The starting design is a 125-residue nanobody that sits against the helices of a TPR-like protein from Pleosporomycetidae, touching it with all three CDR loops. Every structure and outcome here is computed, and none comes from a binding experiment.

Target sequence: MYQRALQGKEKAGVPEHSILKELNNLGILYKNLGRLNEAEKMYQRALQGYEKAWGPEHTSTLNTVNNLGLLYADLGRHNEAEKMYHRALNGFEKRLGYEHERCRRLRRVLAALERSL

Starting nanobody: QVQLVESGGGSVQAGGSLRLSCAASGSIYRINAYGWFRQAPGKEREGVAALDANDGSTYYADSVKGRFTVSLDNAKNTVYLQMNSLKPEDTALYYCAASDALDDEYLSESLYKYWGQGTQVTVSA

Predicted structure:
């Protein structure tokens, strides 16, 4: 575990945490501007880097997973949105507890998506 | 779709107080953050105060810490900005904003997708 985190920091194509945060923030900006394909590229790069550097259930990883879910829902890619939302929800429930308001809100989002099918 | 409507702006003398309101409607269950922004004539719009809708955490620009308080009334779906000890430098058009994204830079304009039309606050010396 330590060596994978160290290796991710040193280089191997995994940008440092500040760079990954910038990619996620650019994803949010592009999505808000309606530039949805550009947003997807930024989020996917951030997600890949966060997964390698900090693991699949780190807070930053889960935030990016959630944001990809929002993007896929806006794109009408409902199956991909559901996969992302379920992954985010599972991770947040482990971190925060089933009754945490973030988890309650995310369950509502998922239910609303399923009703629109 | 989320709609935001600000109210409560007006004129007040330095040292006074105002409370801004922002009524939210639509798919508000999706909202993870609310923010207040302001734009003075000739300046960039800047983040003033923000609130995480999930855990209630609040964030403030240094220029307003201790004077402004952001809060959320879930029953009324209304976000408030209580502004105390107002200064002429607080004169601006104030905007309510909301985001469905998750991020930790709550005062960044780029986080926010939904915006109100703004309400004017004027503070006289």
């Amino acid at each position: 575990m330590y060596q994978r985190a160290l290796q991710g920091k040193e280089k191997a194509g995994v940008p440092e945490h500040s760079i990954l945060k910038e990619l996620n923030n650019l994803g949010i900006l592009y999505k808000n501007l309606g530039r949805l394909n550009e947003a997807e590229k930024m989020y996917q790069r951030a997600l890949q880097g966060y997964e390698k550097a900090w693991g699949p259930e780190h807070t930053s990883t889960l935030n990016t997973v959630n944001n990809l879910g929002l993007l896929y829902a806006d794109l009408g890619r409902h199956n991909e949105a559901e996969k992302m939302y379920h992954r985010a929800l599972n991770g947040f429930e482990k971190r925060l507890g089933y009754e945490h308001e973030r988890c309650r809100r995310l369950r509502r989002v998922l239910a609303a998506l399923e009703r629109s099918l | 779709q989320v709609q935001l409507v600000e109210s409560g702006g007006g004129s007040v003398q330095a040292g006074g107080s105002l409370r801004l309101s922002c009524a939210a409607s639509g798919s508000i269950y999706r909202i993870n953050a609310y923010g207040w922004f302001r734009q003075a004539p000739g300046k960039e719009r800047e983040g003033v105060a923000a609130l995480d809708a999930n855990d209630g955490s609040t964030y403030y620009a240094d220029s307003v810490k201790g004077r402004f308080t952001v809060s959320l009334d879930n029953a009324k779906n209304t976000v408030y900005l209580q502004m105390n000890s107002l200064k002429p430098e607080d004169t601006a058009l104030y905007y309510c904003a909301a985001s469905d994204a998750l991020d930790d830079e709550y005062l960044s304009e780029s986080l926010y997708k939904y915006w109100g039309q703004g309400t004017q606050v004027t503070v006289s010396a």

Numbering runs sequentially along each chain, without an antibody scheme. In CDR1, Tyr29 rests on target Arg108, Val109 and Ala112. In CDR2, Asp52 forms a salt bridge with target Arg102. CDR3 settles Leu102 among target Asn63, Asn66, Phe92 and Arg102, while its acidic residues pair with target Lys21 and Lys31.

Each round edits the parent, the best nanobody so far, and edits carry forward only when they improve on it.

## Round 1: Arg30 and Ile31

Problem: What happens with glutamate in place of Arg30 and phenylalanine in place of Ile31?

Solution: Predicted binding is weaker. Arg30 only grazes target Leu70, Asp74 and Val109, whereas glutamate rests against Val109. Position 31 keeps its backbone hydrogen bond to target Arg105. These contacts do not explain the loss.

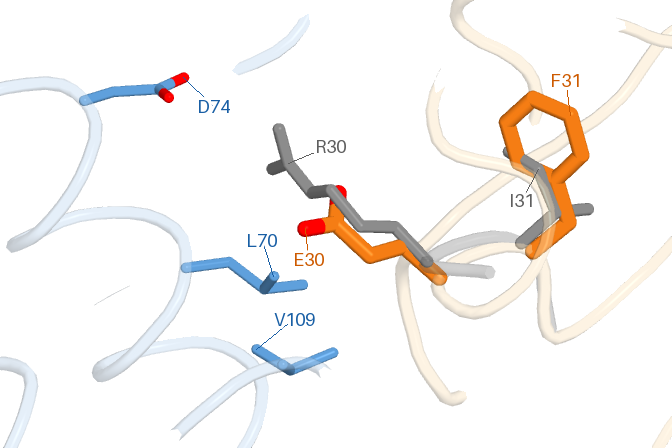
Glutamate in place of Arg30 and phenylalanine in place of Ile31, with old side chains gray, new ones orange, and target Leu70, Asp74 and Val109 blue. In every panel, a dashed line is a polar contact in that particular model; the description keeps to bonds found in a majority of the models.

## Round 2: Glu105 and Tyr112

Problem: How does CDR3 fare with tryptophan in place of Glu105 and threonine in place of Tyr112?

Solution: Predicted affinity falls. Tryptophan gives up a salt bridge to target Lys21 and a hydrogen bond to Asn25, finding no lasting contact in return. Position 112 stays marginal, while binder Ser110 loses hold of target Leu29 and Asn32. Either edit could be responsible.

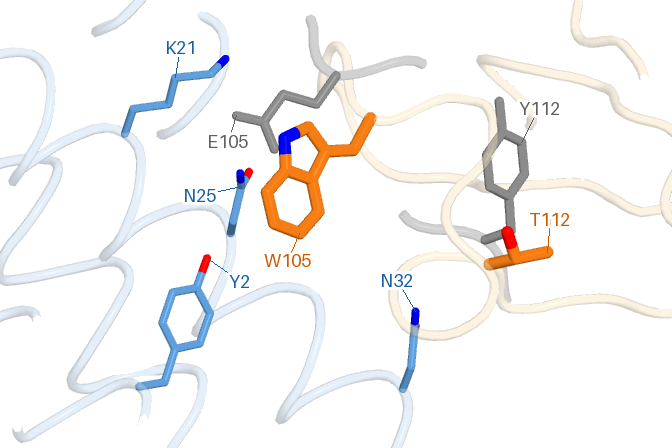
Tryptophan in place of Glu105 and threonine in place of Tyr112, with target Tyr2, Lys21, Asn25 and Asn32.

## Round 3: Ile28 and Asp104

Problem: What follows from glutamate in place of binder Ile28 and arginine in place of Asp104?

Solution: The predicted loss is large. Position 28 only brushes target Arg105 in either form, but Arg104 forfeits the salt bridge to target Lys21. Repulsion between arginine and lysine is a plausible cause, although the edits are not separated.

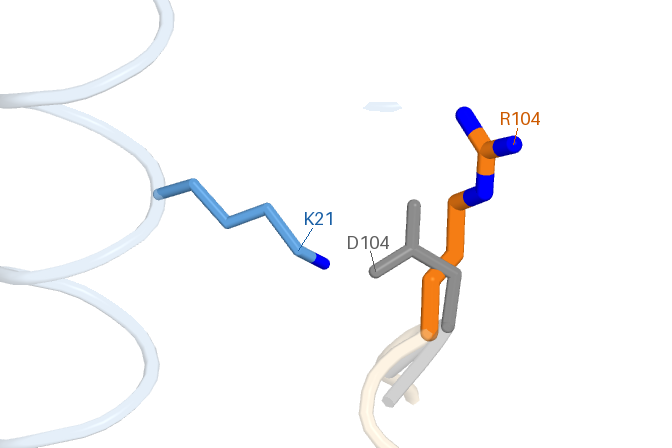
Arginine in place of Asp104, with target Lys21.

## Round 4: Tyr29 and Leu111

Problem: What do arginine in place of Tyr29 and isoleucine in place of Leu111 do?

Solution: The design is predicted to bind far more weakly. Position 29 exchanges its packing against target Arg108, Val109 and Ala112 for a backbone hydrogen bond to Arg105. Ile111 preserves the contacts with target Ile28 and Asn32, so suspicion falls on replacing a ring with a positive charge near target arginines.

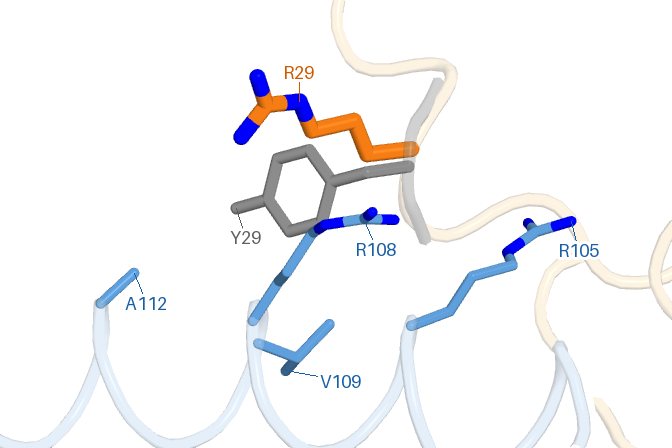
Arginine in place of Tyr29, with target Arg105, Arg108, Val109 and Ala112.

## Round 5: Ala101 and Glu105

Problem: What comes of threonine in place of Ala101 and aspartate in place of Glu105?

Solution: Predicted binding is about the same. Threonine stays against target Ile28 and adds a hydrogen bond to Lys31. The shorter Asp105 loses the bonds to target Lys21 and Asn25, and binder Lys113 loses its salt bridge to target Asp74. These changes may cancel, or each may matter little.

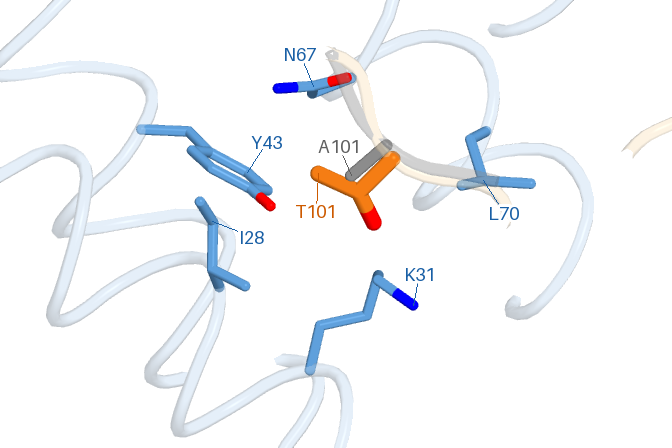
Threonine in place of Ala101, with target Ile28, Lys31, Tyr43, Asn67 and Leu70.

## Round 6: Ile28 and Asn54

Problem: How does the design respond to aspartate in place of binder Ile28 and histidine in place of Asn54?

Solution: Predicted affinity holds roughly level. Position 28 loses its faint touch on target Arg105. Histidine keeps asparagine's packing against target Arg102, adds a hydrogen bond to it and reaches Arg105, without a net benefit for the pair.

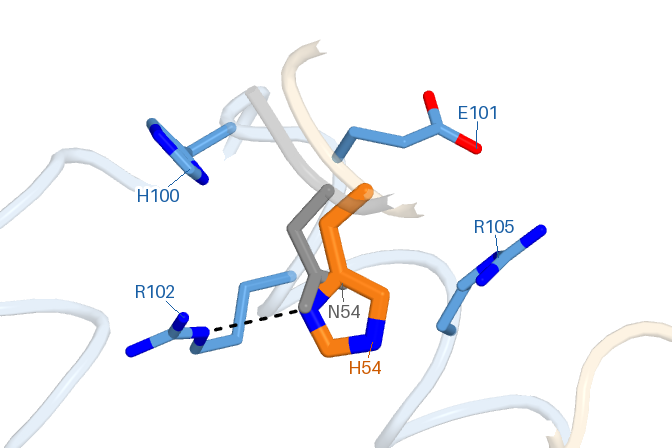
Histidine in place of Asn54, with target His100, Glu101, Arg102 and Arg105.

## Round 7: Asp100 and Asp104

Problem: What happens with asparagine in place of Asp100 and threonine in place of Asp104?

Solution: Predicted binding hardly changes. The salt bridges to target Lys31 and Lys21 disappear, while binder Asp103 rearranges its contacts and binder Ile28 gains a backbone hydrogen bond to target Arg105. Neither bridge seems essential when the replacements are neutral, though these shifts may compensate.

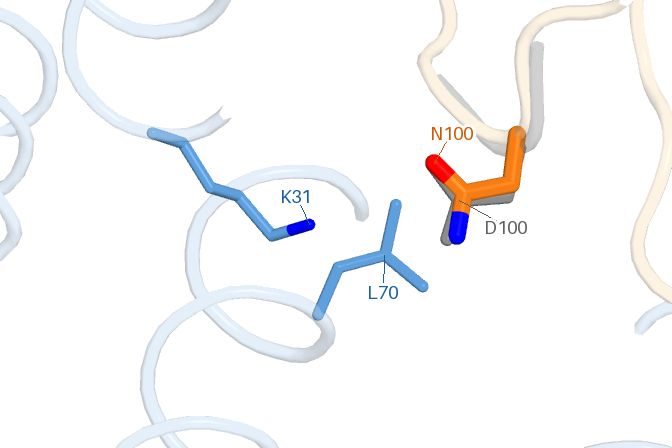
Asparagine in place of Asp100, with target Lys31 and Leu70.

## Round 8: Tyr29

Problem: What is the effect of proline in place of Tyr29?

Solution: The result is a predicted loss. Proline still meets target Arg108 but no longer covers Val109 or Ala112. New contacts from binder Ile28 and Arg30 do not make up the difference, suggesting that this patch favors a broad aromatic ring. Proline may also distort the loop.

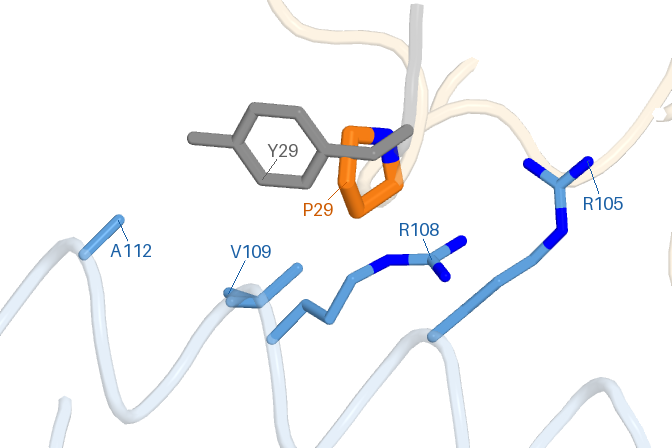
Proline in place of Tyr29, with target Arg105, Arg108, Val109 and Ala112.

## Round 9: Leu102 and Leu111

Problem: How do isoleucine in place of Leu102 and threonine in place of Leu111 fare?

Solution: The nanobody is predicted to bind more weakly. Ile102 retains leucine's partners, but the smaller, more polar Thr111 no longer leans on target Ile28. Hydrogen bonds to target Asn24 and Asn25 also vanish elsewhere. Lost packing at 111 or altered branching at 102 could each contribute.

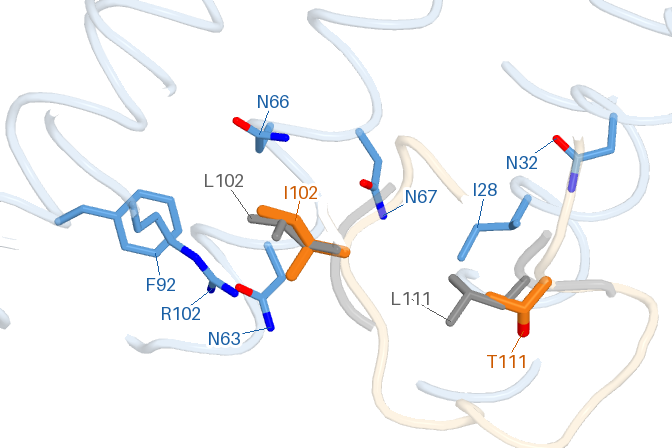
Isoleucine in place of Leu102 and threonine in place of Leu111, with target Ile28, Asn32, Phe92 and neighbors.

## Round 10: Leu102

Problem: What does glutamine in place of Leu102 do?

Solution: It lowers predicted affinity. Glutamine keeps the backbone hydrogen bond to target Asn67, but trades packing against Arg102 for a hydrogen bond and loses Phe92. A polar amide appears to be a poor substitute for leucine's nonpolar tip beside that ring.

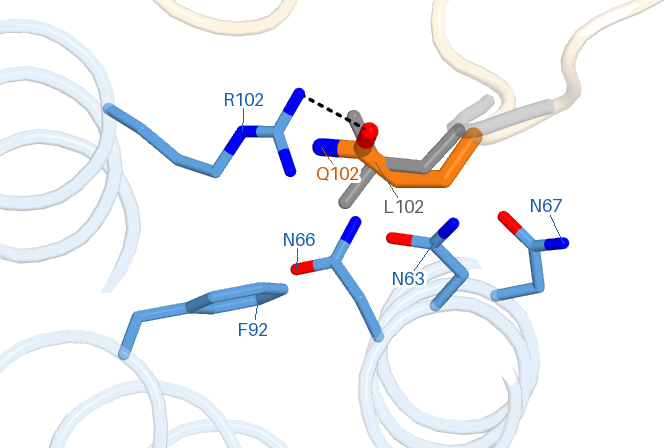
Glutamine in place of Leu102, with target Asn63, Asn66, Asn67, Phe92 and Arg102.

## Round 11: Ile31 and Ala53

Problem: What follows from tryptophan in place of both Ile31 and Ala53?

Solution: Predicted binding weakens. Both original residues hydrogen-bond to target Arg105 through their backbones, and both bonds are lost. Trp53 lies against that arginine while Trp31 scarcely reaches it. The bulky rings may keep the backbones from approaching closely.

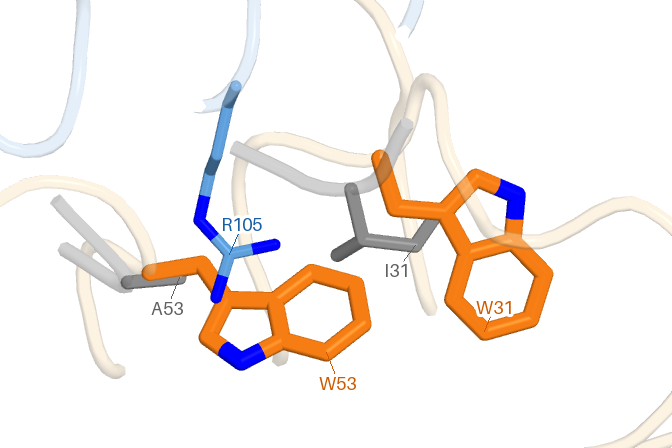
Tryptophan in place of both Ile31 and Ala53, with target Arg105.

## Round 12: Asn54

Problem: What happens with histidine in place of Asn54 on its own?

Solution: There is a predicted loss. Asparagine touches only target Arg102, whereas histidine meets Glu101, Arg102 and Arg105 and hydrogen-bonds to both arginines. The richer contacts leave the outcome unexplained.

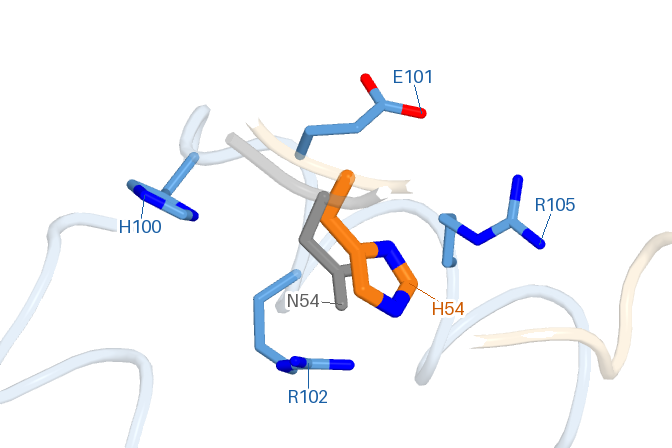
Histidine in place of Asn54, with target His100, Glu101, Arg102 and Arg105.

## Round 13: Leu102

Problem: How does methionine in place of Leu102 compare with the parent?

Solution: Predicted affinity drops. Methionine touches the same target residues, including Phe92, and keeps the backbone bond to Asn67, so the contacts offer no explanation. Leucine may simply fit more snugly than this flexible, unbranched chain.

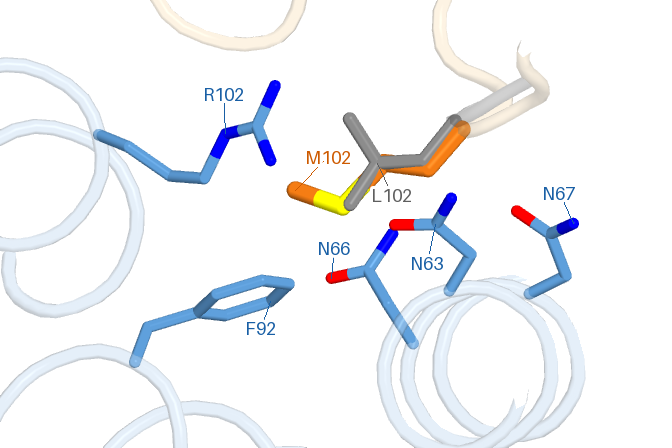
Methionine in place of Leu102, with target Asn63, Asn66, Asn67, Phe92 and Arg102.

## Round 14: Asn54 and Ala101

Problem: What comes of aspartate in place of Asn54 and isoleucine in place of Ala101?

Solution: Predicted binding is essentially unchanged, and the starting design remains the parent. Aspartate gains salt bridges to target Arg102 and Arg105, and isoleucine extends its packing from target Ile28 to Lys31. Binder Ile31 and Glu105 lose their polar bonds to the target, perhaps offsetting these additions.

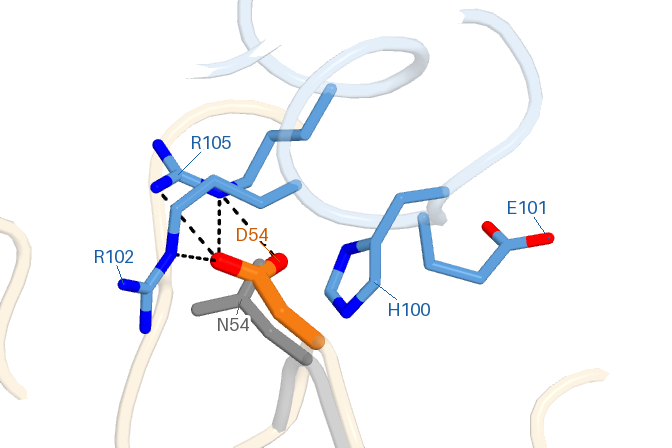
Aspartate in place of Asn54, with target His100, Glu101, Arg102 and Arg105.

## Round 15: Ser108

Problem: What is the effect of proline in place of Ser108?

Solution: The design is predicted to bind more tightly and becomes the parent. Neither residue makes lasting contact with the target, and binder Asp103 loses its hydrogen bond to target Asn24, so contacts do not account for the gain. Proline restricts the backbone and may steady CDR3 in a useful shape.

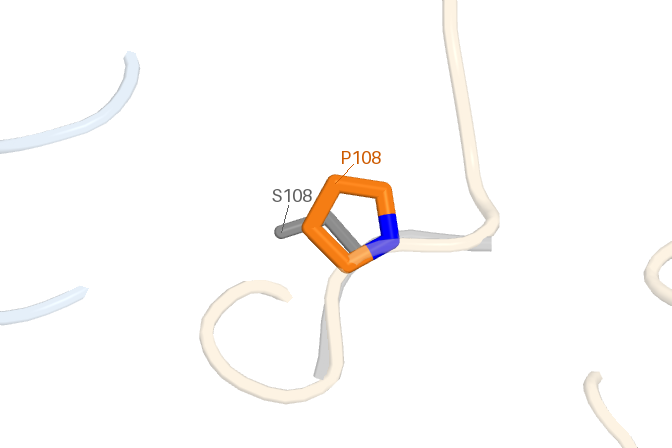
Proline in place of Ser108, with no target residue near enough to draw.

## Round 16: Asn54 and Leu102

Problem: With Pro108 retained, what do tryptophan in place of Asn54 and phenylalanine in place of Leu102 do?

Solution: Predicted affinity falls sharply. Tryptophan spreads from target Arg102 onto Arg105 and Leu106, but Phe102 loses target Phe92 and Arg102. Binder Tyr29 also parts from target Arg108, and binder Glu105 from target Lys21. Extra bulk at either position may unsettle the wider interface.

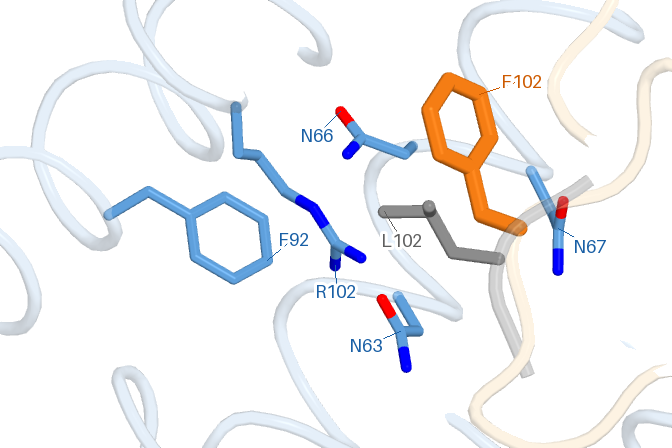
Phenylalanine in place of Leu102, with target Asn63, Asn66, Asn67, Phe92 and Arg102.

## Round 17: Tyr29 and Glu105

Problem: How does the parent respond to phenylalanine in place of Tyr29 and aspartate in place of Glu105?

Solution: Predicted binding is stronger, and both edits join Pro108. Phenylalanine covers target Arg108, Val109 and Ala112 as tyrosine does, while Asp105 gives up the salt bridge to target Lys21. Binder Lys113 also loses its bridge to target Asp74. Removing the hydroxyl may suit the largely nonpolar patch, but neither edit is tested alone.

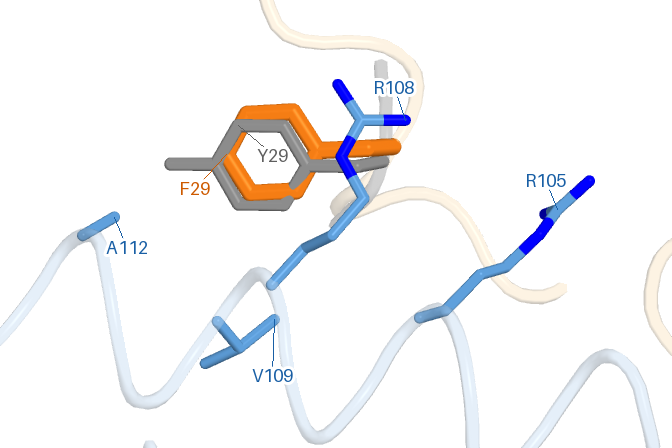
Phenylalanine in place of Tyr29, with target Arg105, Arg108, Val109 and Ala112.

## Round 18: Ser110

Problem: What happens with glycine in place of Ser110?

Solution: Predicted affinity rises, and the edit is kept. Glycine loses serine's contact with target Leu29 but preserves the backbone hydrogen bond to Asn32. Binder Ile28 gains a backbone bond to target Arg105. Glycine's flexibility may let the loops settle more comfortably.

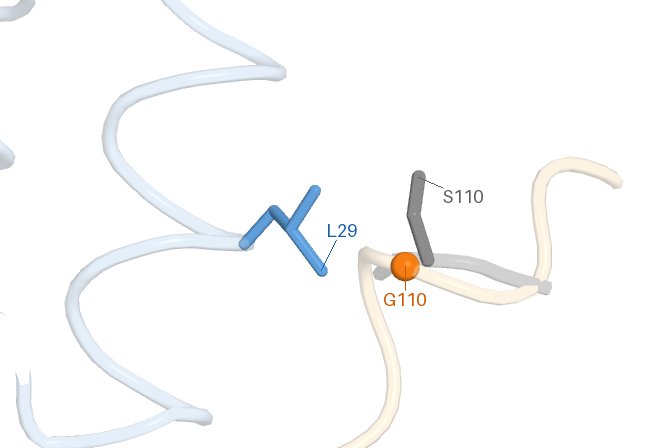
Glycine in place of Ser110, with target Leu29.

## The resulting design

The best design combines Phe29, Asp105, Pro108 and Gly110, and is predicted to bind far more tightly than the starting nanobody. Its interface is modelled with confidence.

Final nanobody: QVQLVESGGGSVQAGGSLRLSCAASGSIFRINAYGWFRQAPGKEREGVAALDANDGSTYYADSVKGRFTVSLDNAKNTVYLQMNSLKPEDTALYYCAASDALDDDYLPEGLYKYWGQGTQVTVSA

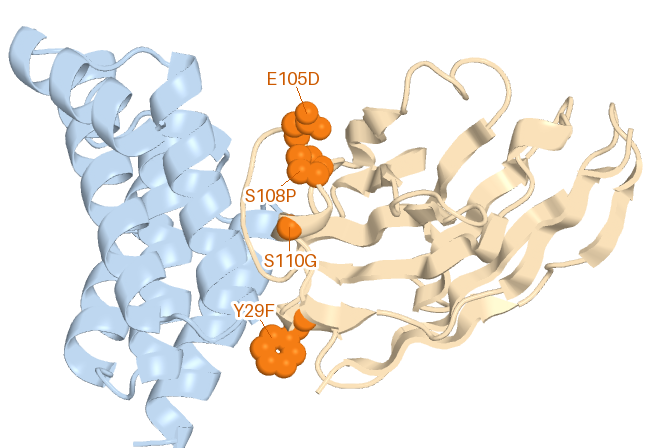
The final complex, with the target pale blue, the binder pale orange and side chains that differ from the start as orange spheres.

## What this target wants

The predictions favor two nonpolar anchors. One is an aromatic ring at binder position 29, lying across target Arg108, Val109 and Ala112. The other is leucine at 102, beside target Phe92 with its backbone bonded to Asn67. Glutamine and methionine there each bring a predicted loss, as do isoleucine and phenylalanine within paired edits.

Around these anchors, the favored design keeps Ala101 and Leu111 against target Ile28, and Asp52 paired with target Arg102. Backbone hydrogen bonds link binder positions 28 and 31 to target Arg105, and 110 and 111 to target Asn32. Proline at 108 and glycine at 110 each give a predicted gain, possibly through loop shape. Acidic or neutral polar side chains appear acceptable at 100 and 104, facing the target's lysines.

The predictions disfavor proline at 29 and, on the evidence of paired edits, arginine at 29 or 104 and tryptophans crowding target Arg105. Extra contacts alone are a poor guide: every replacement at 54 touches more of the target, yet none of those designs is predicted to bind more tightly than its parent with asparagine.